The target is YajD, a putative HNH nuclease from Clostridium. Its site combines a helical surface with neighboring loops, and the binder is a nanobody.

Target sequence: MGNRRMMECKSKNCYELTRNESGYCDLHLEEFETKEKERRKRFIERYNKENKYNKFYGSQKWKRLREYVLCRDNYLCQDCLKNNVIKEATEVHHIEKIRLAWDKRYDPDNCISLCSECHKKRDYEKR

Starting nanobody: EVQLVESGGGVVQPGGSLRLSCAASGFTFSESTLYWYRQAAGIERELIAAIIDNGQTAYVDSVKGRFTISRDNSENTMYLQMNSLRAEDTGLYYCARFNRRISPDYLTPYTSISWGQGTLVTVSS

Folding the sequences together gives this model.
Amino acid sequence: MGNRRMMECKSKNCYELTRNESGYCDLHLEEFETKEKERRKRFIERYNKENKYNKFYGSQKWKRLREYVLCRDNYLCQDCLKNNVIKEATEVHHIEKIRLAWDKRYDPDNCISLCSECHKKRDYEKR
Amino acid sequence: EVQLVESGGGVVQPGGSLRLSCAASGFTFSESTLYWYRQAAGIERELIAAIIDNGQTAYVDSVKGRFTISRDNSENTMYLQMNSLRAEDTGLYYCARFNRRISPDYLTPYTSISWGQGTLVTVSS
């Protein structure tokens, strides 16, 4: 295969030239491996965090809770009902966001049925 | 079995009044949320009023202030008092109850709707 270009080692204050694909000279291969290990660790941690919420909203336990809350709320938007107005509920909203209160994600008292408009309104008022 | 029978429909002039009744059986009436729907020709049924199990009432904007939903638990009967009737109130009026039952697998609550046969209200000059 063709020759890889010579480049300066990526290690701080190193002026050695290298043809290594890592961009680190032979003296700093351990630094490269350490940085790769840390980068992979951060990727795995971020992946697991995002997967937690996707797993929750896709879970059968959440789907059962959601339907229970809708039935409890008579399929009516509870914010509209406070004003004696009928509006169909299409969303189940966590009163305290599960990112802030993960232990309350399955608590029916932390859930309320809302129409699309009221759901957006509560999301906008974020606290 | 749940049964709902509407009555009290008829022909009235604009500005007139009617009182609809919904006789109910086959469920615990006092603990149920009950609804009135209406259906004009060529249109899907529209929810117009509800009486919640806690006694609260709610209406769509188009009937709020003109229609009053109520119930008499001793007679297992729900009512819709309709005042200041308009031509656009013409339609077939249904009472409804949402049925909740745990499915045989106990994992999915279900809903279905029990309907009456409807009572016709015609508002014409």

Numbering runs sequentially along each chain and follows no antibody scheme. All structures and binding changes here are computed predictions, and none was measured. Each step alters the best design so far, called the template, and is compared with it.

In the binder's CDR2, Thr57 grazes target Asn84, while Tyr59 forms backbone-to-backbone hydrogen bonds with target Asn84 and Ile86. What does T57H/Y59F do?

Prediction: The variant is a poorer predicted binder. It cannot be placed confidently on the target, so contacts do not show which substitution matters.

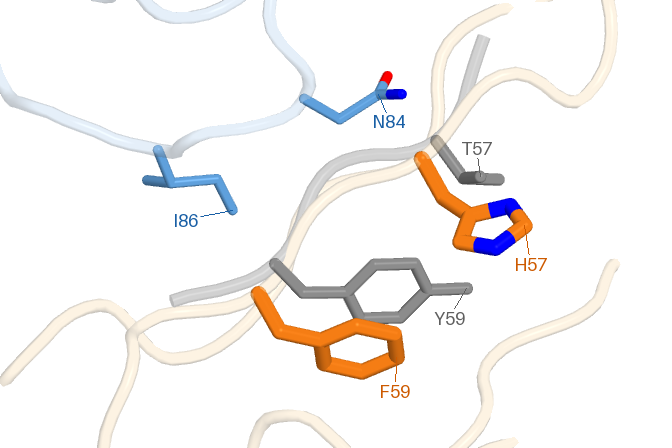
T57H/Y59F near target Asn84 and Ile86, with old side chains gray, new ones orange and target residues blue. The close-ups each come from a single predicted structure, whose polar contacts are dashed; some don't hold up in repeat predictions, and the text doesn't count them.

Binder Ala58 rests against target Asn84 and Ile86, the backbone partners of Tyr59. How does A58Q/Y59N fare?

Prediction: This step is predicted to weaken binding and yields no reliable pose. Glutamine may fit badly in alanine's space, or the tyrosine ring may be missed.

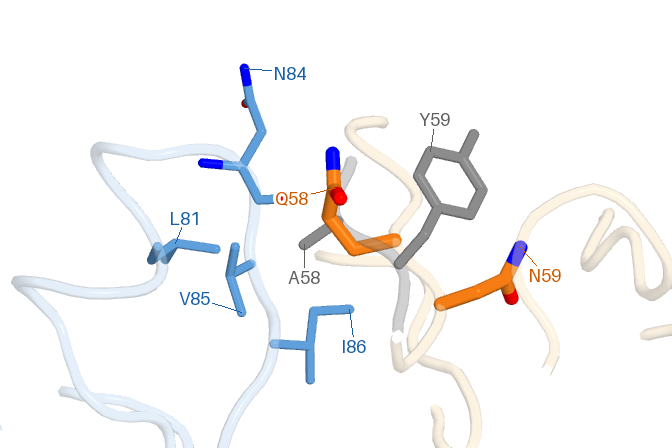
A58Q/Y59N with target Leu81, Asn84, Val85 and Ile86.

What if Y59E alone puts an acidic side chain on the backbone that pairs with target Asn84 and Ile86?

Prediction: The calculation disfavors it and leaves the pose uncertain. Glutamate could make the same backbone bonds, so the ring may help by holding the binder's strand in shape.

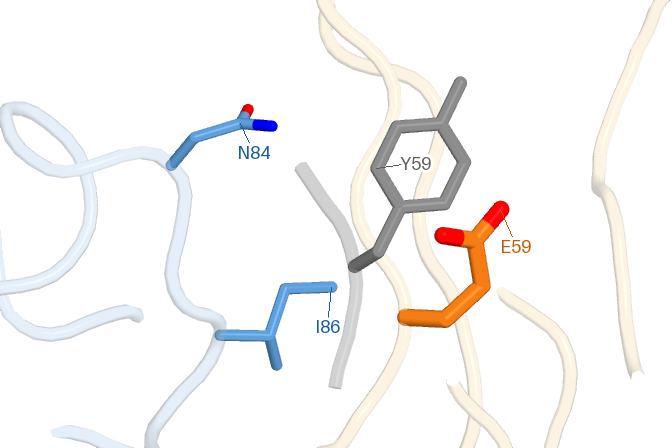
Y59E with target Asn84 and Ile86.

In CDR3, binder Tyr106 has no lasting target contact, and Pro109 lies against target Glu67. What follows from Y106W/P109V?

Prediction: The pair is predicted to improve binding and enters the template. Trp106 meets target Arg64, Leu65 and Tyr68, while Val109 touches Glu67, Tyr68 and Cys71. Broader nonpolar coverage of the helix probably helps, though neither substitution can be credited separately.

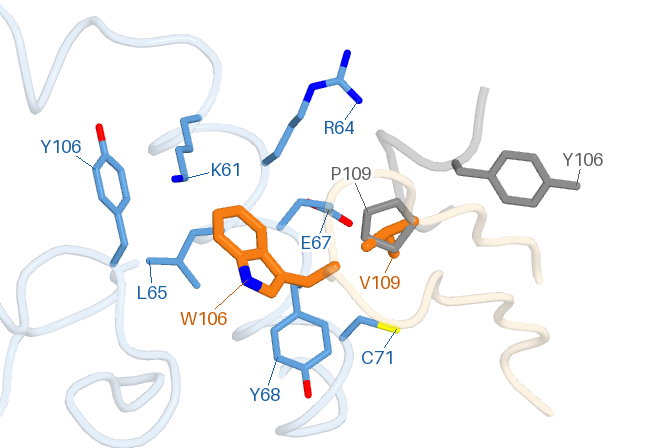
Y106W/P109V, the old binder overlaid on the new pose, with target Lys61, Arg64, Leu65, Glu67, Tyr68 and Cys71.

Binder Ala58 touches target Asn84 and Ile86, and Trp106 now covers target Arg64, Leu65 and Tyr68. How does A58I/W106M compare?

Prediction: It is a far poorer predicted binder, with no dependable placement. Branched isoleucine might crowd the target loop, and methionine lacks tryptophan's broad face.

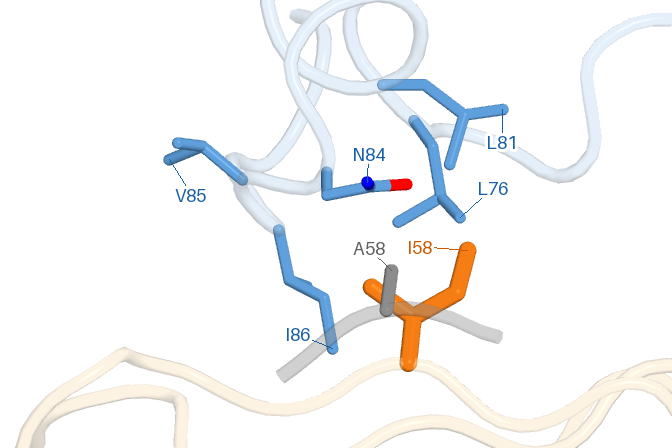
A58I with target Leu76, Leu81, Asn84, Val85 and Ile86.

Binder Gln56 leans on target Leu81 and hydrogen-bonds to its backbone, while Thr111 only brushes target Glu67, Cys71 and Tyr75. What does Q56D/T111I bring?

Prediction: The step is predicted to be strongly deleterious, and its pose is unresolved. Aspartate is shorter than glutamine and lacks its hydrogen-bond donor, while isoleucine adds bulk. Either could be responsible.

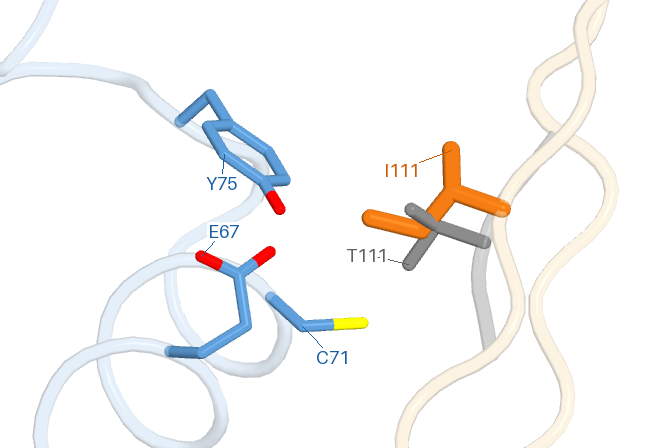
T111I with target Glu67, Cys71 and Tyr75.

Binder Arg100 touches target Cys71 and hydrogen-bonds to its backbone. What happens when R100I/T111V makes both it and the lightly engaged Thr111 nonpolar?

Prediction: Binding is predicted to weaken. Ile100 still touches Cys71 but loses the hydrogen bond, and Val111 keeps threonine's faint contacts. The missing bond is a plausible cause, although this step does not isolate it.

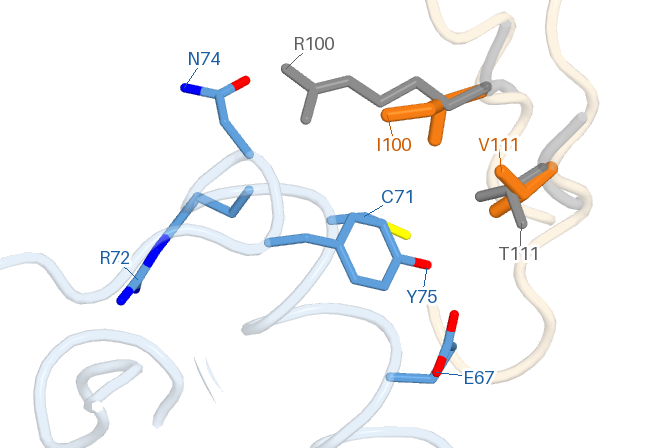
R100I/T111V with target Glu67, Cys71, Arg72, Asn74 and Tyr75.

What about R100Q, which replaces the arginine bonded to target Cys71 with an uncharged amide?

Prediction: The substitution is predicted to be neutral, and the template keeps arginine. Gln100 preserves both the packing and the bond to the Cys71 backbone, suggesting that hydrogen bonding matters more than charge here.

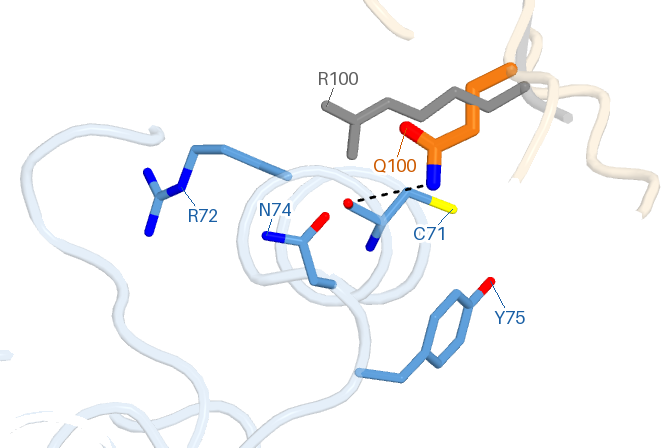
R100Q with target Cys71, Arg72, Asn74 and Tyr75.

And if R100Y exchanges that same arginine beside target Cys71 for an aromatic residue?

Prediction: The calculation strongly disfavors it and finds no trustworthy pose. Tyrosine can donate a hydrogen bond, but its rigid ring may not aim the donor as flexible arginine and glutamine do.

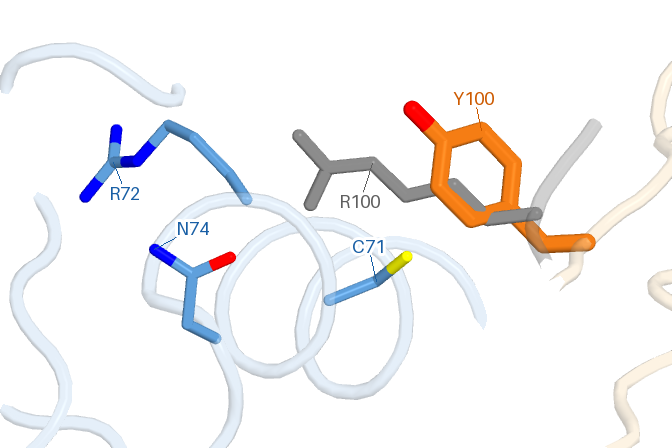
R100Y overlaid on the earlier design's pose, with target Cys71, Arg72 and Asn74.

Back in CDR2, Gln56 bonds to target Leu81, and Ala58 sits against target Asn84 and Ile86. How does the more hydrophobic Q56F/A58L do?

Prediction: It is predicted to impair binding severely, with no clear pose to inspect. A lost hydrogen bond at 56 or crowding at 58 could explain this.

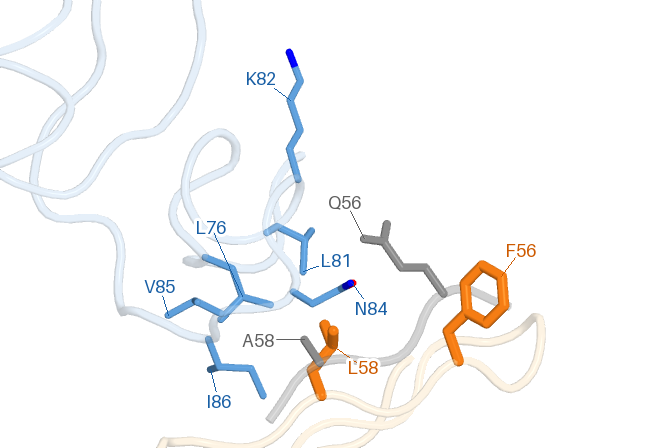
Q56F/A58L with target Leu76, Leu81, Lys82, Asn84, Val85 and Ile86.

Binder Thr111 still skims target Glu67, Cys71 and Tyr75. What is the effect of shortening it with T111A?

Prediction: This variant is a far better predicted binder and becomes the template. Ala111 settles against target Tyr75. Binder Phe98 gains contact with target Asn74, Arg100 bonds to the backbone of target Arg72, and Ile102 reaches that same arginine, while binder Thr33 leaves Asn74. The smaller side chain probably lets CDR3 seat more closely.

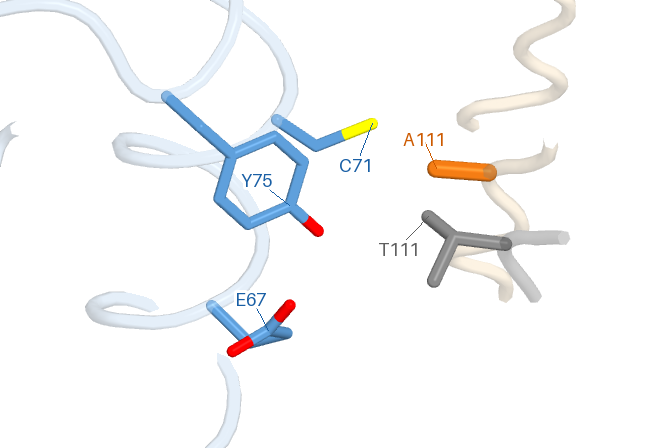
T111A with target Glu67, Cys71 and Tyr75.

Binder Arg100 now hydrogen-bonds to target Asn74 and to the backbones of Cys71 and Arg72. How does R100Y fare in this setting?

Prediction: Again it is predicted to be strongly deleterious. Tyr100 lies against Cys71 and Arg72 without those bonds. Binder Phe98 also loses target Asn74, and Ile102 loses Cys71 and Arg72, suggesting that the ring displaces its neighbors.

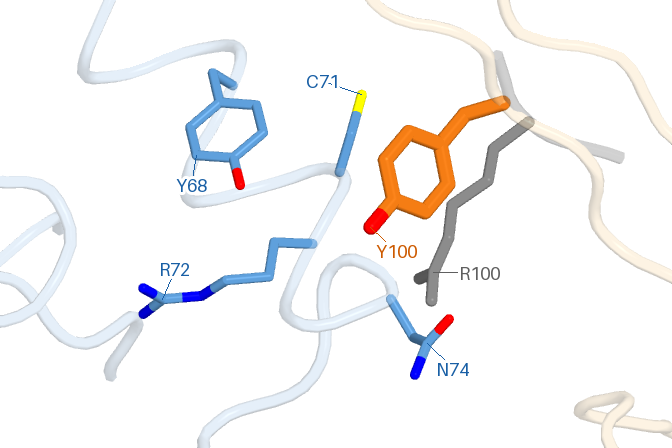
R100Y with target Tyr68, Cys71, Arg72 and Asn74.

Binder Ile102 contacts target Tyr68, Cys71 and Arg72, while Val109 contacts target Glu67, Tyr68 and Cys71. What comes of I102D/V109G?

Prediction: Binding is predicted to weaken greatly, and no convincing pose emerges. Both substitutions remove nonpolar surface that probably holds the helix, and glycine may also loosen CDR3.

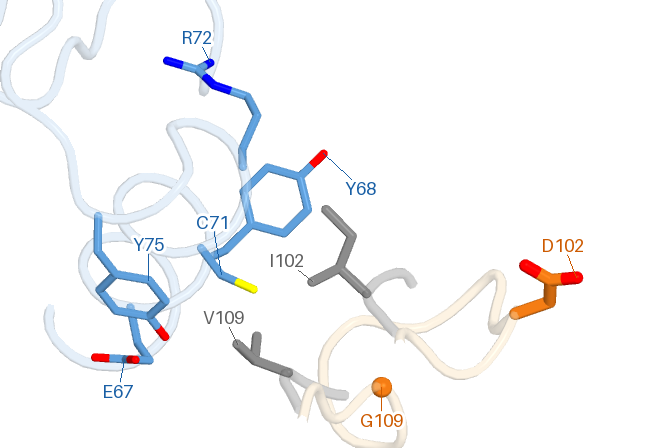
I102D/V109G overlaid on the earlier design's pose, with target Glu67, Tyr68, Cys71, Arg72 and Tyr75.

Binder Arg100 and Val109 both touch target Cys71. What does R100I/V109P do, with proline returning to 109?

Prediction: The pair is heavily disfavored by the calculation. Ile100 retains only packing against Cys71, and Pro109 touches only target Glu67. Binder Trp106 loses the target's own Tyr106, and CDR2 contacts shift around target Asn84 and Ile86. Lost hydrogen bonds and reduced helix coverage may both contribute.

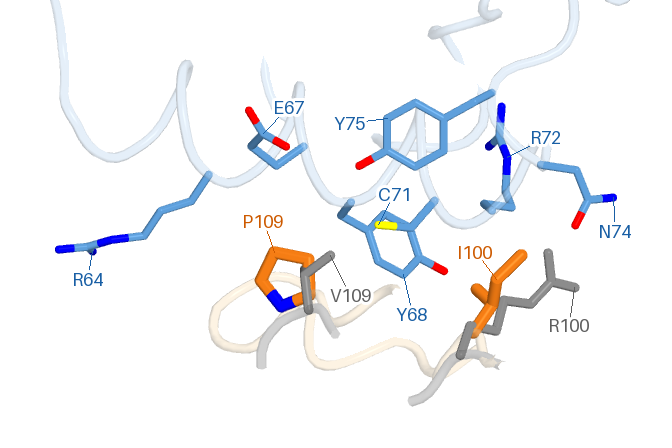
R100I/V109P with target Glu67, Tyr68, Cys71, Arg72 and Asn74.

Binder Ile102 lies across target Tyr68, Cys71 and Arg72, and its neighbor Ser103 just reaches Tyr68. How does I102R/S103T compare?

Prediction: It is predicted to impair binding. Neither new residue keeps a steady target contact. Binder Ile52 loses target Leu81, and at target Asn74, binder Thr33 and Tyr35 take over from Phe98. Arginine may be poorly suited to a nonpolar contact beside the target's positive Arg72.

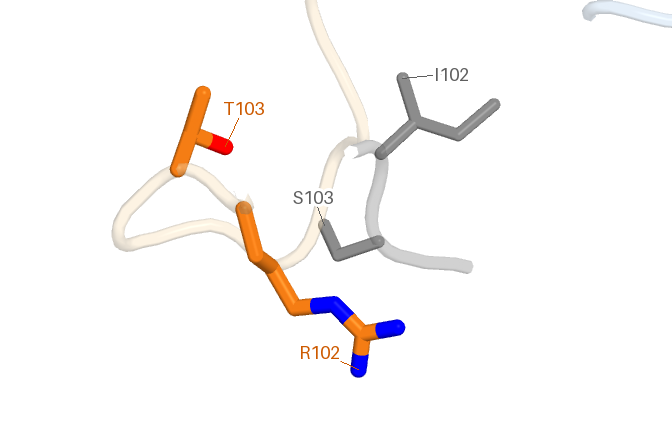
I102R/S103T, the old binder overlaid on the new pose, with no target residue near enough to draw.

The best design of the series carries Y106W/P109V/T111A. It is a far better predicted binder than the start, and its interface is modelled with moderate confidence.

Final nanobody: EVQLVESGGGVVQPGGSLRLSCAASGFTFSESTLYWYRQAAGIERELIAAIIDNGQTAYVDSVKGRFTISRDNSENTMYLQMNSLRAEDTGLYYCARFNRRISPDWLTVYASISWGQGTLVTVSS

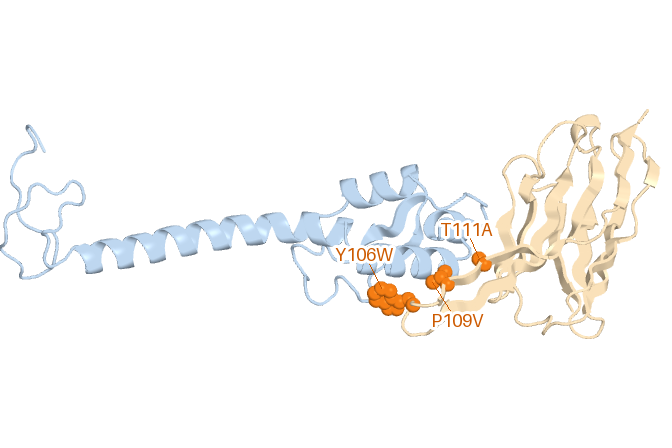
The final complex, with the target pale blue, the binder pale orange and side chains that differ from the start as orange spheres.

Against this target, the predictions favor a CDR3 that covers the helix from Lys61 to Arg72 with nonpolar side chains: tryptophan at binder position 106, isoleucine at 102 and valine at 109. They favor a small alanine at 111, which joins binder Phe98 against target Tyr75. Position 100 suits a flexible hydrogen-bond donor such as arginine; glutamine matched it, but was tried only before Ala111 was present.

Along target Leu81 to Ile86, the predictions favor keeping binder Gln56 as a hydrogen-bonding amide, Ala58 small, and Tyr59 with its backbone paired to the target loop. The clearest things to avoid are tyrosine at 100 and glutamate at 59. Larger residues at 58 or 111, charge at 102, and reduced packing at 106 or 109 also look unfavorable, though that evidence comes from paired substitutions.